A minibinder for ribosome-binding factor A

The surface this binder covers on ribosome-binding factor A from Leuconostoc citreum spans helices, strands and loops, mixing nonpolar side chains with hydrogen-bonding groups. The binder has 66 residues and three helices.

Target sequence: MANPQRAGRLAQEVQRDVTDLLLKRINDPRVQDVTVTSVELSGDLQIATIYYSILSDLASDGQKAQAGLEAASGLIRKELGARLTVYKTPELKFVRDQSVQYGNHIEDLIRKLHADN

Starting binder: DAALRRLERLYDRLASTMREAGYFEVAARPEREDDPERIMLAEEAAHNLRVMAMHMRRIMARAALQ

A model of the two together, with the target as the first chain:
Amino acid sequence: MANPQRAGRLAQEVQRDVTDLLLKRINDPRVQDVTVTSVELSGDLQIATIYYSILSDLASDGQKAQAGLEAASGLIRKELGARLTVYKTPELKFVRDQSVQYGNHIEDLIRKLHADN
Amino acid sequence: DAALRRLERLYDRLASTMREAGYFEVAARPEREDDPERIMLAEEAAHNLRVMAMHMRRIMARAALQ
């Protein structure tokens, strides 16, 4: 039903709007260092999976970020609905992007690139 | 401020390593590469560069609101 171009445009719009909302409208300190890295929409456009990264290797910071995003989800979805030109605002799912870990993961990746060279 | 400088150094190191070994070309044209491990590494490294750039941009945007 939804074609890939429409899904792609909506995903980019959601990423832009959620990034802006997290920066300007959400005051919860737990989400201040959250960066939205990508958005994927379900095939029926009913669920937007919002991938994010944080600037910390501490497990407790990851847990706080997830809790803060979930606590703000209703407000984010409400504000998103006011910005999007869709009949039904997708439900939001926040997933941490584990492939980007601050610090040691980047150093390990650099080592792997040198070894494969 | 310290976080931004650290991200810039990590970004520069990763980008320089990719440039030296030709991994930007692998990420841009994965169909020309026969080794799936090289494709995977190039895509992972490119993704990490993009995310680090997004973090740096967010740090700067927050500072501009102050």

All structures and binding effects here are model predictions, and experiments might disagree. Residues belong to the binder unless labelled as the target's.

1. Problem: In helix 1, A3 has no steady contact, while T17 rests against target L113 and H114. What do A3->L and T17->I do to affinity? Solution: They are predicted to lower it. The variant has no reliable pose, so contacts cannot explain the loss. The starting design stays.

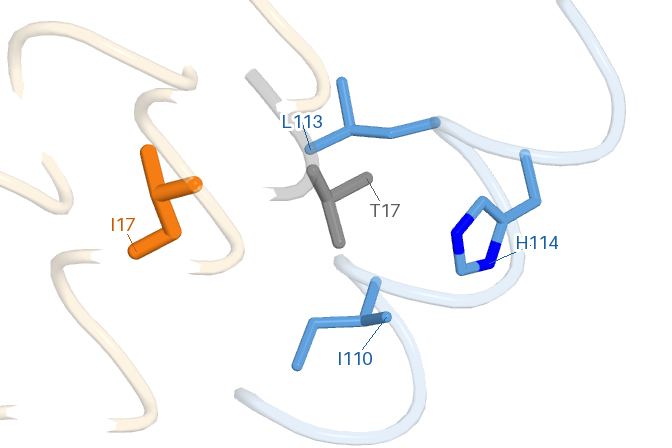
T17->I laid onto the earlier pose near target I110, L113 and H114, with the old side chain gray, the new orange and target residues blue. Only one of the repeated predictions is pictured each time, with dashes for its possible hydrogen bonds; the text goes by what most predictions agree on, which may be fewer bonds.

2. Problem: L14 in helix 1 contacts target L109 and I110, and M52 in helix 3 grazes target I106. How do L14->I and M52->V change affinity? Solution: The prediction leaves it about unchanged. I14 retains target I110 and V52 brushes target V100, suggesting that these nonpolar substitutes are tolerated. Neither is kept.

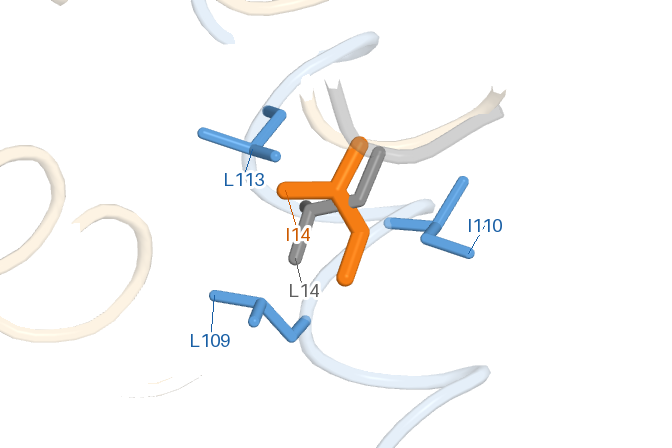
L14->I beside target L109, I110 and L113.

3. Problem: N48 in helix 3 lies against target V100, I106 and L109. Would you expect N48->I to destabilise the complex? Solution: No, it is predicted to be stabilised. I48 meets target S99 and I106, and its hydrocarbon probably suits this largely nonpolar patch better than an amide does. This becomes the best design so far.

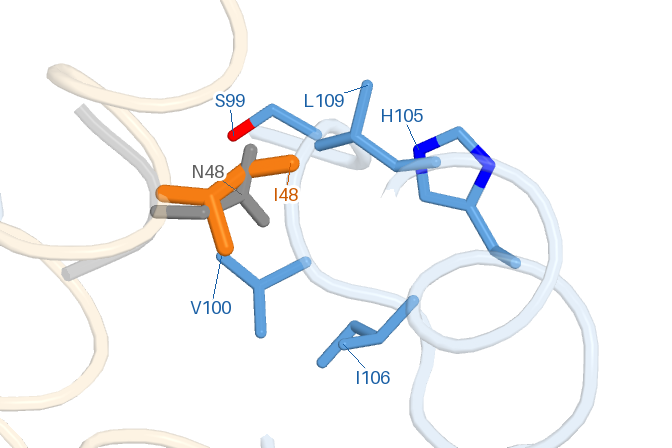
N48->I among target S99, V100, I106 and L109.

4. Problem: M54 in helix 3 covers T37 on a target strand. Is the M54->E variant predicted to be the better binder? Solution: No, predicted worse, and it is dropped. E54 only skims target T35, and I48 loses target S99. Hydrogen bonds appear elsewhere, but apparently do not repay the lost packing.

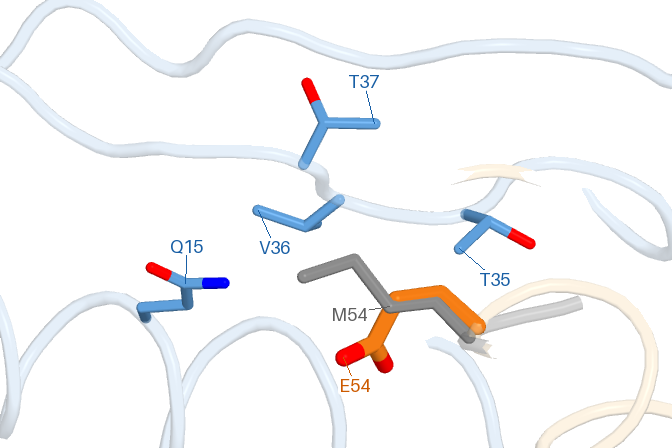
M54->E near target T35, V36 and T37.

5. Problem: In helix 3, M52 brushes target V100 and I106. H55 hydrogen-bonds to target T35 and S53 and nestles against target I54 and L55. What do M52->F and H55->Y do to affinity? Solution: Predicted affinity falls sharply, and both are discarded. No dependable pose emerges. The larger rings may crowd the interface, but neither mutation can be singled out.

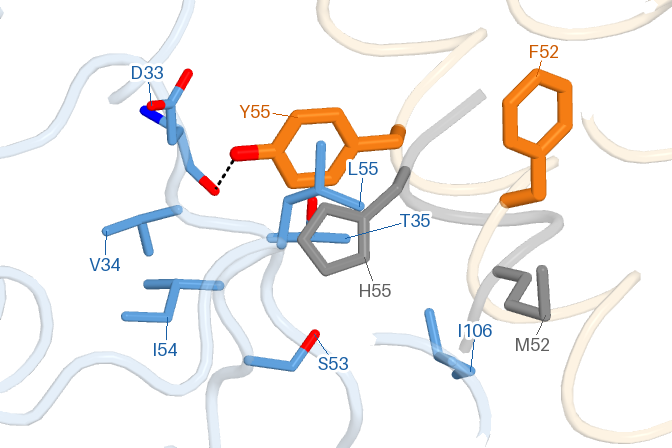
H55->Y and M52->F with target T35, S53, L55 and I106.

6. Problem: In helix 3, E44 hydrogen-bonds to target H105 and touches target L109, while M54 covers target T37. How do E44->A and M54->L change affinity? Solution: They raise predicted affinity greatly, and both are carried forward. L54 retains target T37, and A44 grazes target I106. The binder shifts, bringing R13, L14 and T17 against target E107 at the expense of contacts with target I110 and L113. Removing the glutamate may permit this seating, though the mutations are not tested separately.

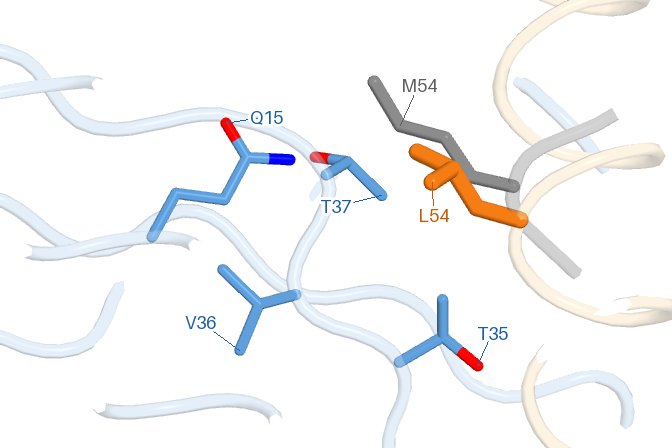
M54->L near target T35, V36 and T37.

7. Problem: R13 in helix 1 forms a salt bridge with target E107 and a hydrogen bond with target N104. I59 in helix 3 now has no steady partner. Would you expect R13->D and I59->M to destabilise the complex? Solution: No, predicted stability stays about the same, and neither is kept. D13 faces the like charge of target E107, M59 brushes target L55, and E20 gains a backbone hydrogen bond to target H114. The salt bridge seems dispensable.

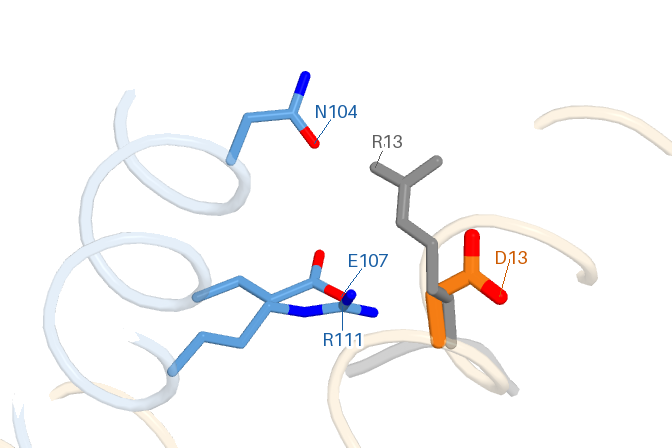
R13->D beside target N104, E107 and R111.

8. Problem: In helix 3, L41 sits against target L109, I110 and L113, while A61 grazes target L23. Is the variant with L41->Y and A61->Q predicted to bind better? Solution: No, far worse, so it is dropped. In a shifted pose, Y41 meets target I106, Q61 skims target T19 and L23, and R13 leaves target E107. Tyrosine may be too bulky for the leucine's place, although Q61 could contribute.

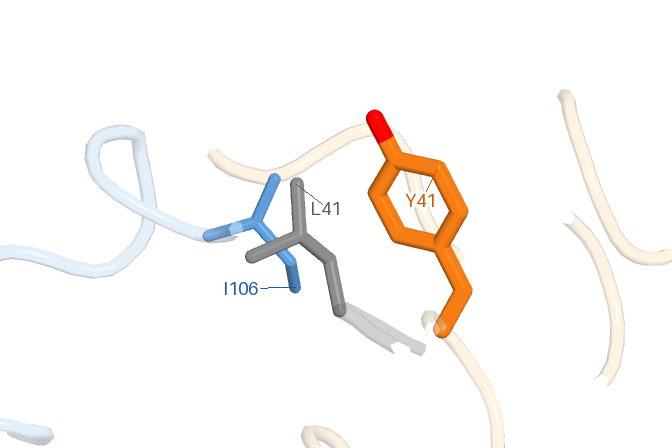
L41->Y near target I106, with the old binder laid onto the new pose.

9. Problem: A45 in helix 3 lightly touches target I106 and I110. What does A45->G do to affinity? Solution: It lowers predicted affinity greatly, so alanine stays. G45 still grazes target I106, but R13 and L14 lose target E107. Glycine removes a methyl group and favors helices less, which may unsettle the binder.

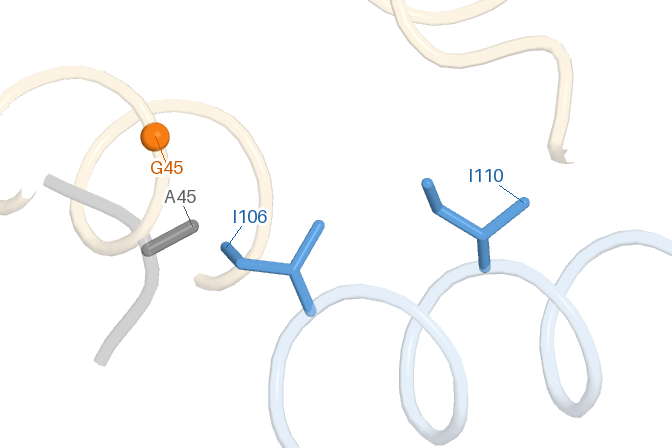
A45->G beside target I106 and I110.

10. Problem: R58 in helix 3 forms a salt bridge with target D33 and hydrogen-bonds to target T35 and the backbone of target Q32. How does R58->K change affinity? Solution: Little change is predicted, and arginine stays. K58 keeps the backbone bond and lies along target D33, V34 and T35, so another long, positive side chain seems sufficient.

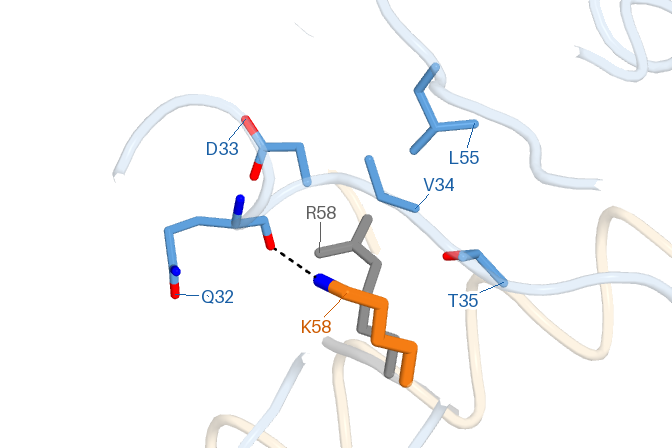
R58->K along target Q32, D33, V34 and T35.

11. Problem: R13 in helix 1 pairs with target E107 and hydrogen-bonds to target N104. Would you expect R13->K to destabilise the complex? Solution: No, computed stability is similar, and the mutation is not kept. K13 rests on target E107, near the like charge of target R111, with neither polar bond. Again, those bonds appear to add little.

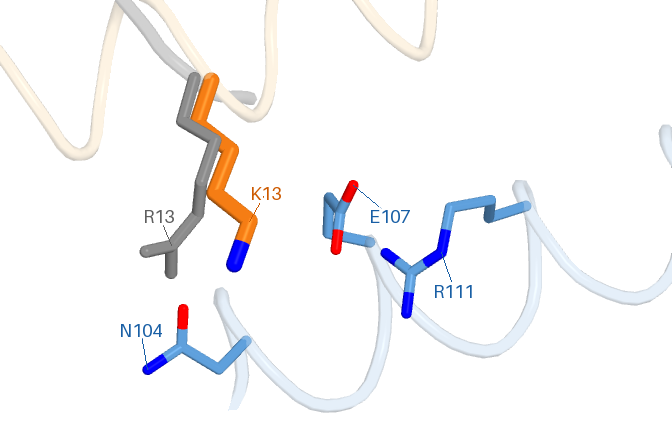
R13->K beside target N104, E107 and R111.

12. Problem: In helix 3, H47 hydrogen-bonds to target D97 and S99, and H55 to target T35 and S53. Is the variant with H47->K and H55->F predicted to bind better? Solution: No, far worse, and it is set aside. K47 makes a salt bridge with target D97 and F55 preserves the ring's packing, but the histidines' hydrogen bonds are gone. Their loss at either position could explain the drop.

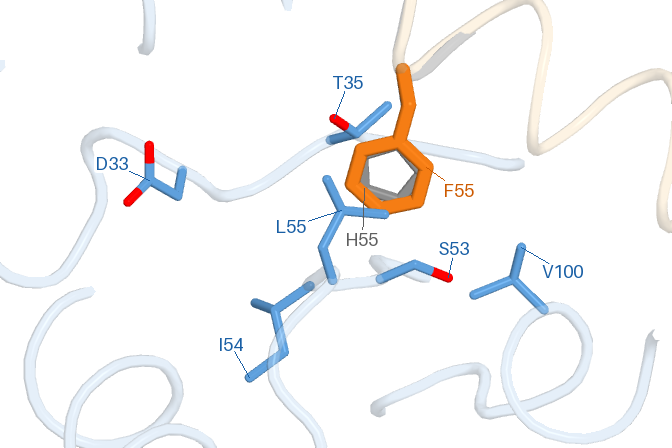
H55->F among target T35, S53, I54 and L55.

13. Problem: In helix 3, A45 grazes target I106 and I110, while H55 fits against target T35, S53, I54 and L55. What do A45->F and H55->N do to affinity? Solution: They are predicted to lower it, and neither is kept. F45 contacts target I106. N55 hydrogen-bonds to target T35 and S53 but loses target I54, and helix 1 loses some packing too. A looser fit may be responsible.

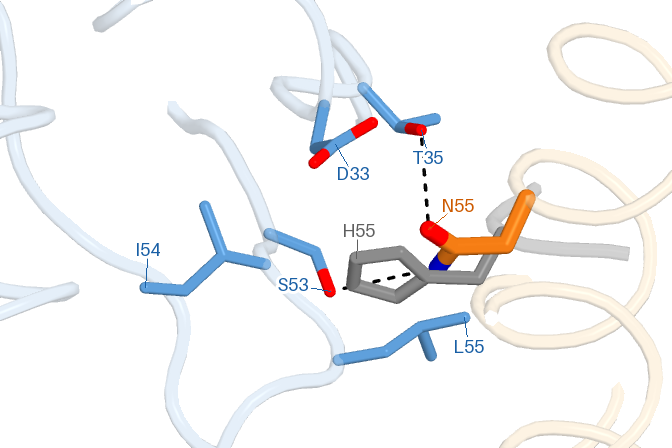
H55->N among target T35, S53, I54 and L55.

14. Problem: H47 in helix 3 bridges target D97 and S99 through hydrogen bonds. How does H47->Q change affinity? Solution: Predicted affinity falls, so histidine stays. Q47 bonds only to target D97, suggesting that the ring is better shaped to reach both partners.

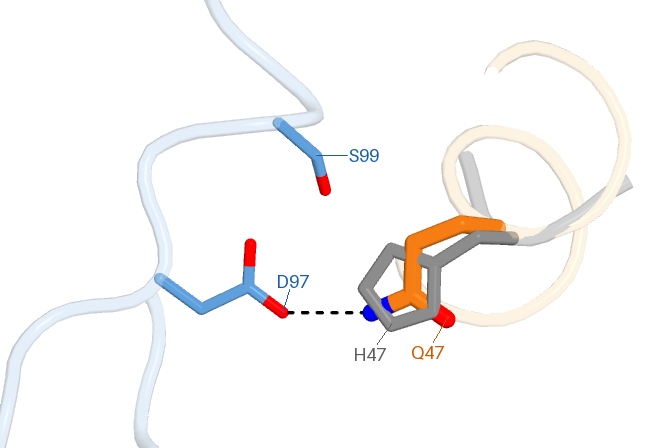
H47->Q beside target D97 and S99.

15. Problem: H55 in helix 3 bonds to target T35 and S53 and touches target I54 and L55. Would you expect H55->N alone to destabilise the complex? Solution: Yes, the model predicts strong destabilisation, and the mutation is dropped. There is no reliable pose to interpret. The milder loss in trial 13 hints that F45 partly compensates there.

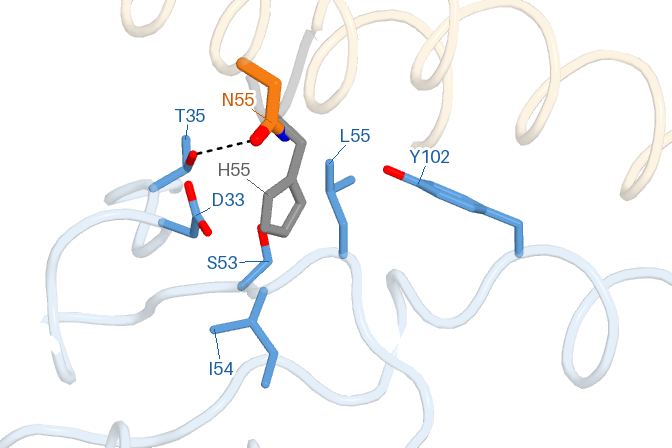
H55->N with target T35, S53, L55 and Y102.

16. Problem: A21 in helix 1 touches target H114, and I48 in helix 3 sits against target S99, G103 and I106. Is the variant with A21->S and I48->R predicted to bind better? Solution: No, far worse, and it is discarded. The binder shifts and S21 meets target G103. R48 bonds to the backbone of target S99, Y102 and G103 and pairs with target E107, but leaves target I106. These polar gains may not replace nonpolar packing, though S21 could share the blame.

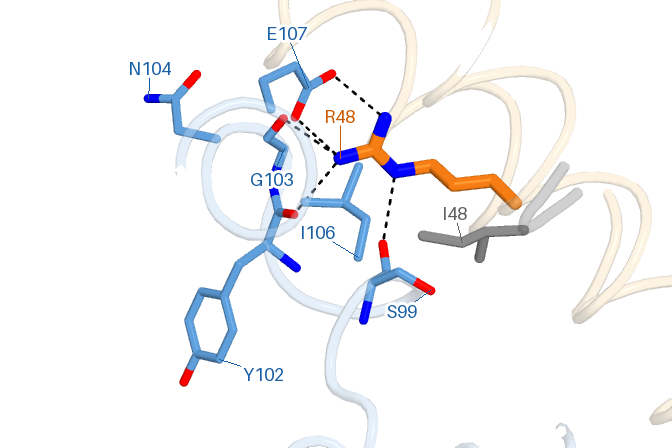
I48->R near target S99, G103, I106 and E107, with the old binder laid onto the new pose.

17. Problem: Y23 in helix 2 contacts target I110 and hydrogen-bonds to target H114. R58 in helix 3 engages target Q32, D33 and T35. What do Y23->L and R58->N do to affinity? Solution: Predicted affinity drops steeply, and the pair is not kept. The pose moves, leaving binder L23 without a steady partner, while N58 bonds to target T35 and the backbone of target V34. Shortening both side chains may loosen both ends of the interface.

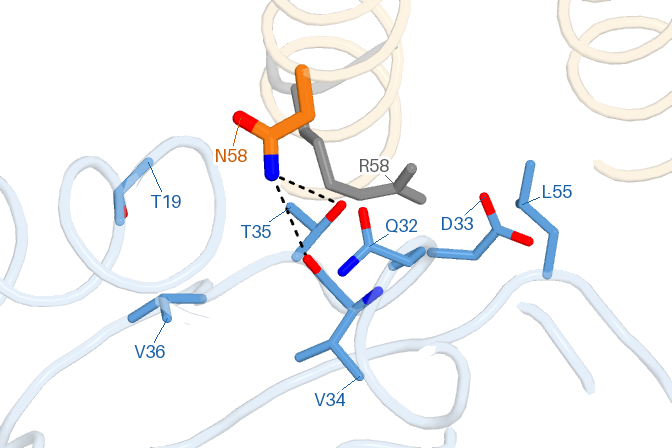
R58->N near target Q32, D33, V34 and T35.

18. Problem: In helix 3, R58 engages target Q32, D33 and T35, and L65 touches target L23. How do R58->Q and L65->F change affinity? Solution: The prediction is about level with the best design so far, which stays. Q58 makes only glancing contacts, while F65 covers target L23 and K24. The added packing may offset the lost polar bonds.

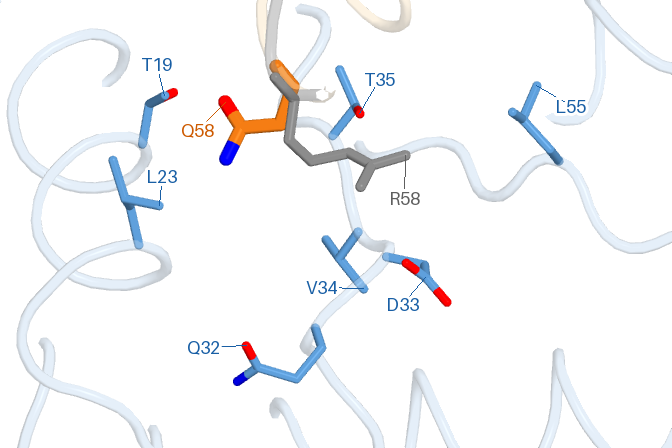
R58->Q near target T19, L23, V34 and T35.

19. Problem: L10 in helix 1 grazes target N104, and Y23 in helix 2 contacts target I110 and H114. Would you expect L10->R and Y23->L to destabilise the complex? Solution: No, it is predicted to be stabilised, and both are kept. R10 hydrogen-bonds to the backbone of target V100, and binder L23 retains target I110. E20, R38 and A44 gain contacts with target H114, L113 and I106, respectively. Arginine's reach may help, but the gain belongs to the pair, and trial 17 suggests that Y23->L depends on its company.

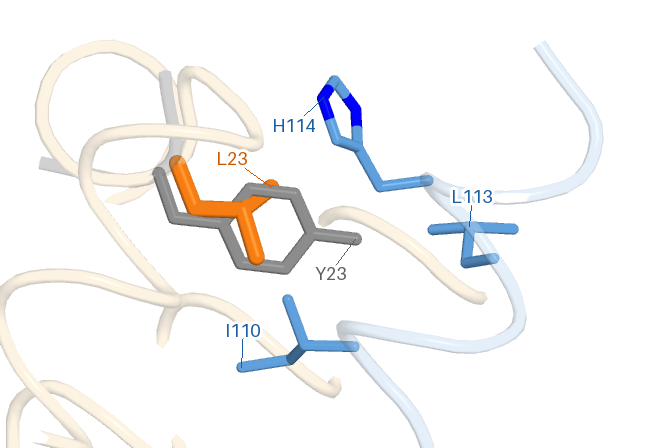
Y23->L beside target I110, L113 and H114.

The best design overall comes from trial 19 and is predicted to bind far better than the start. It carries L10->R, Y23->L, E44->A, N48->I and M54->L.

Final binder: DAALRRLERRYDRLASTMREAGLFEVAARPEREDDPERIMLAEAAAHILRVMALHMRRIMARAALQ

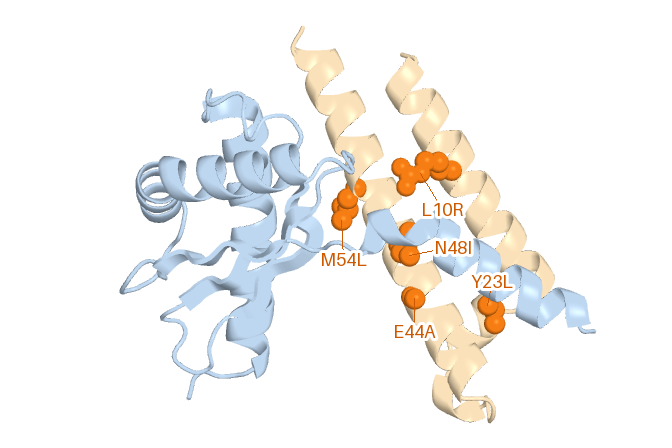
The final complex, with the target pale blue, the binder pale orange and side chains that differ from the start as orange spheres.

The predictions favor an interface carried by helix 3. Against the target helix bearing I106, L109 and I110, they prefer nonpolar side chains: isoleucine at binder position 48, alanine over glycine at 45 and, judging from paired mutations, leucine at 41 and alanine at 44. Position 54 suits leucine or methionine over target T37. Histidine is favored at 47, bonding to target D97 and S99, and especially at 55, where it combines packing with bonds to target T35 and S53.

Around this core, position 58 accepts arginine or lysine, position 13 tolerates either charge, and R10 with L23 is favored as a pair. The predictions argue against glutamate at 54, glycine at 45 and replacing either histidine, and, less directly, against tyrosine at 41 and arginine at 48.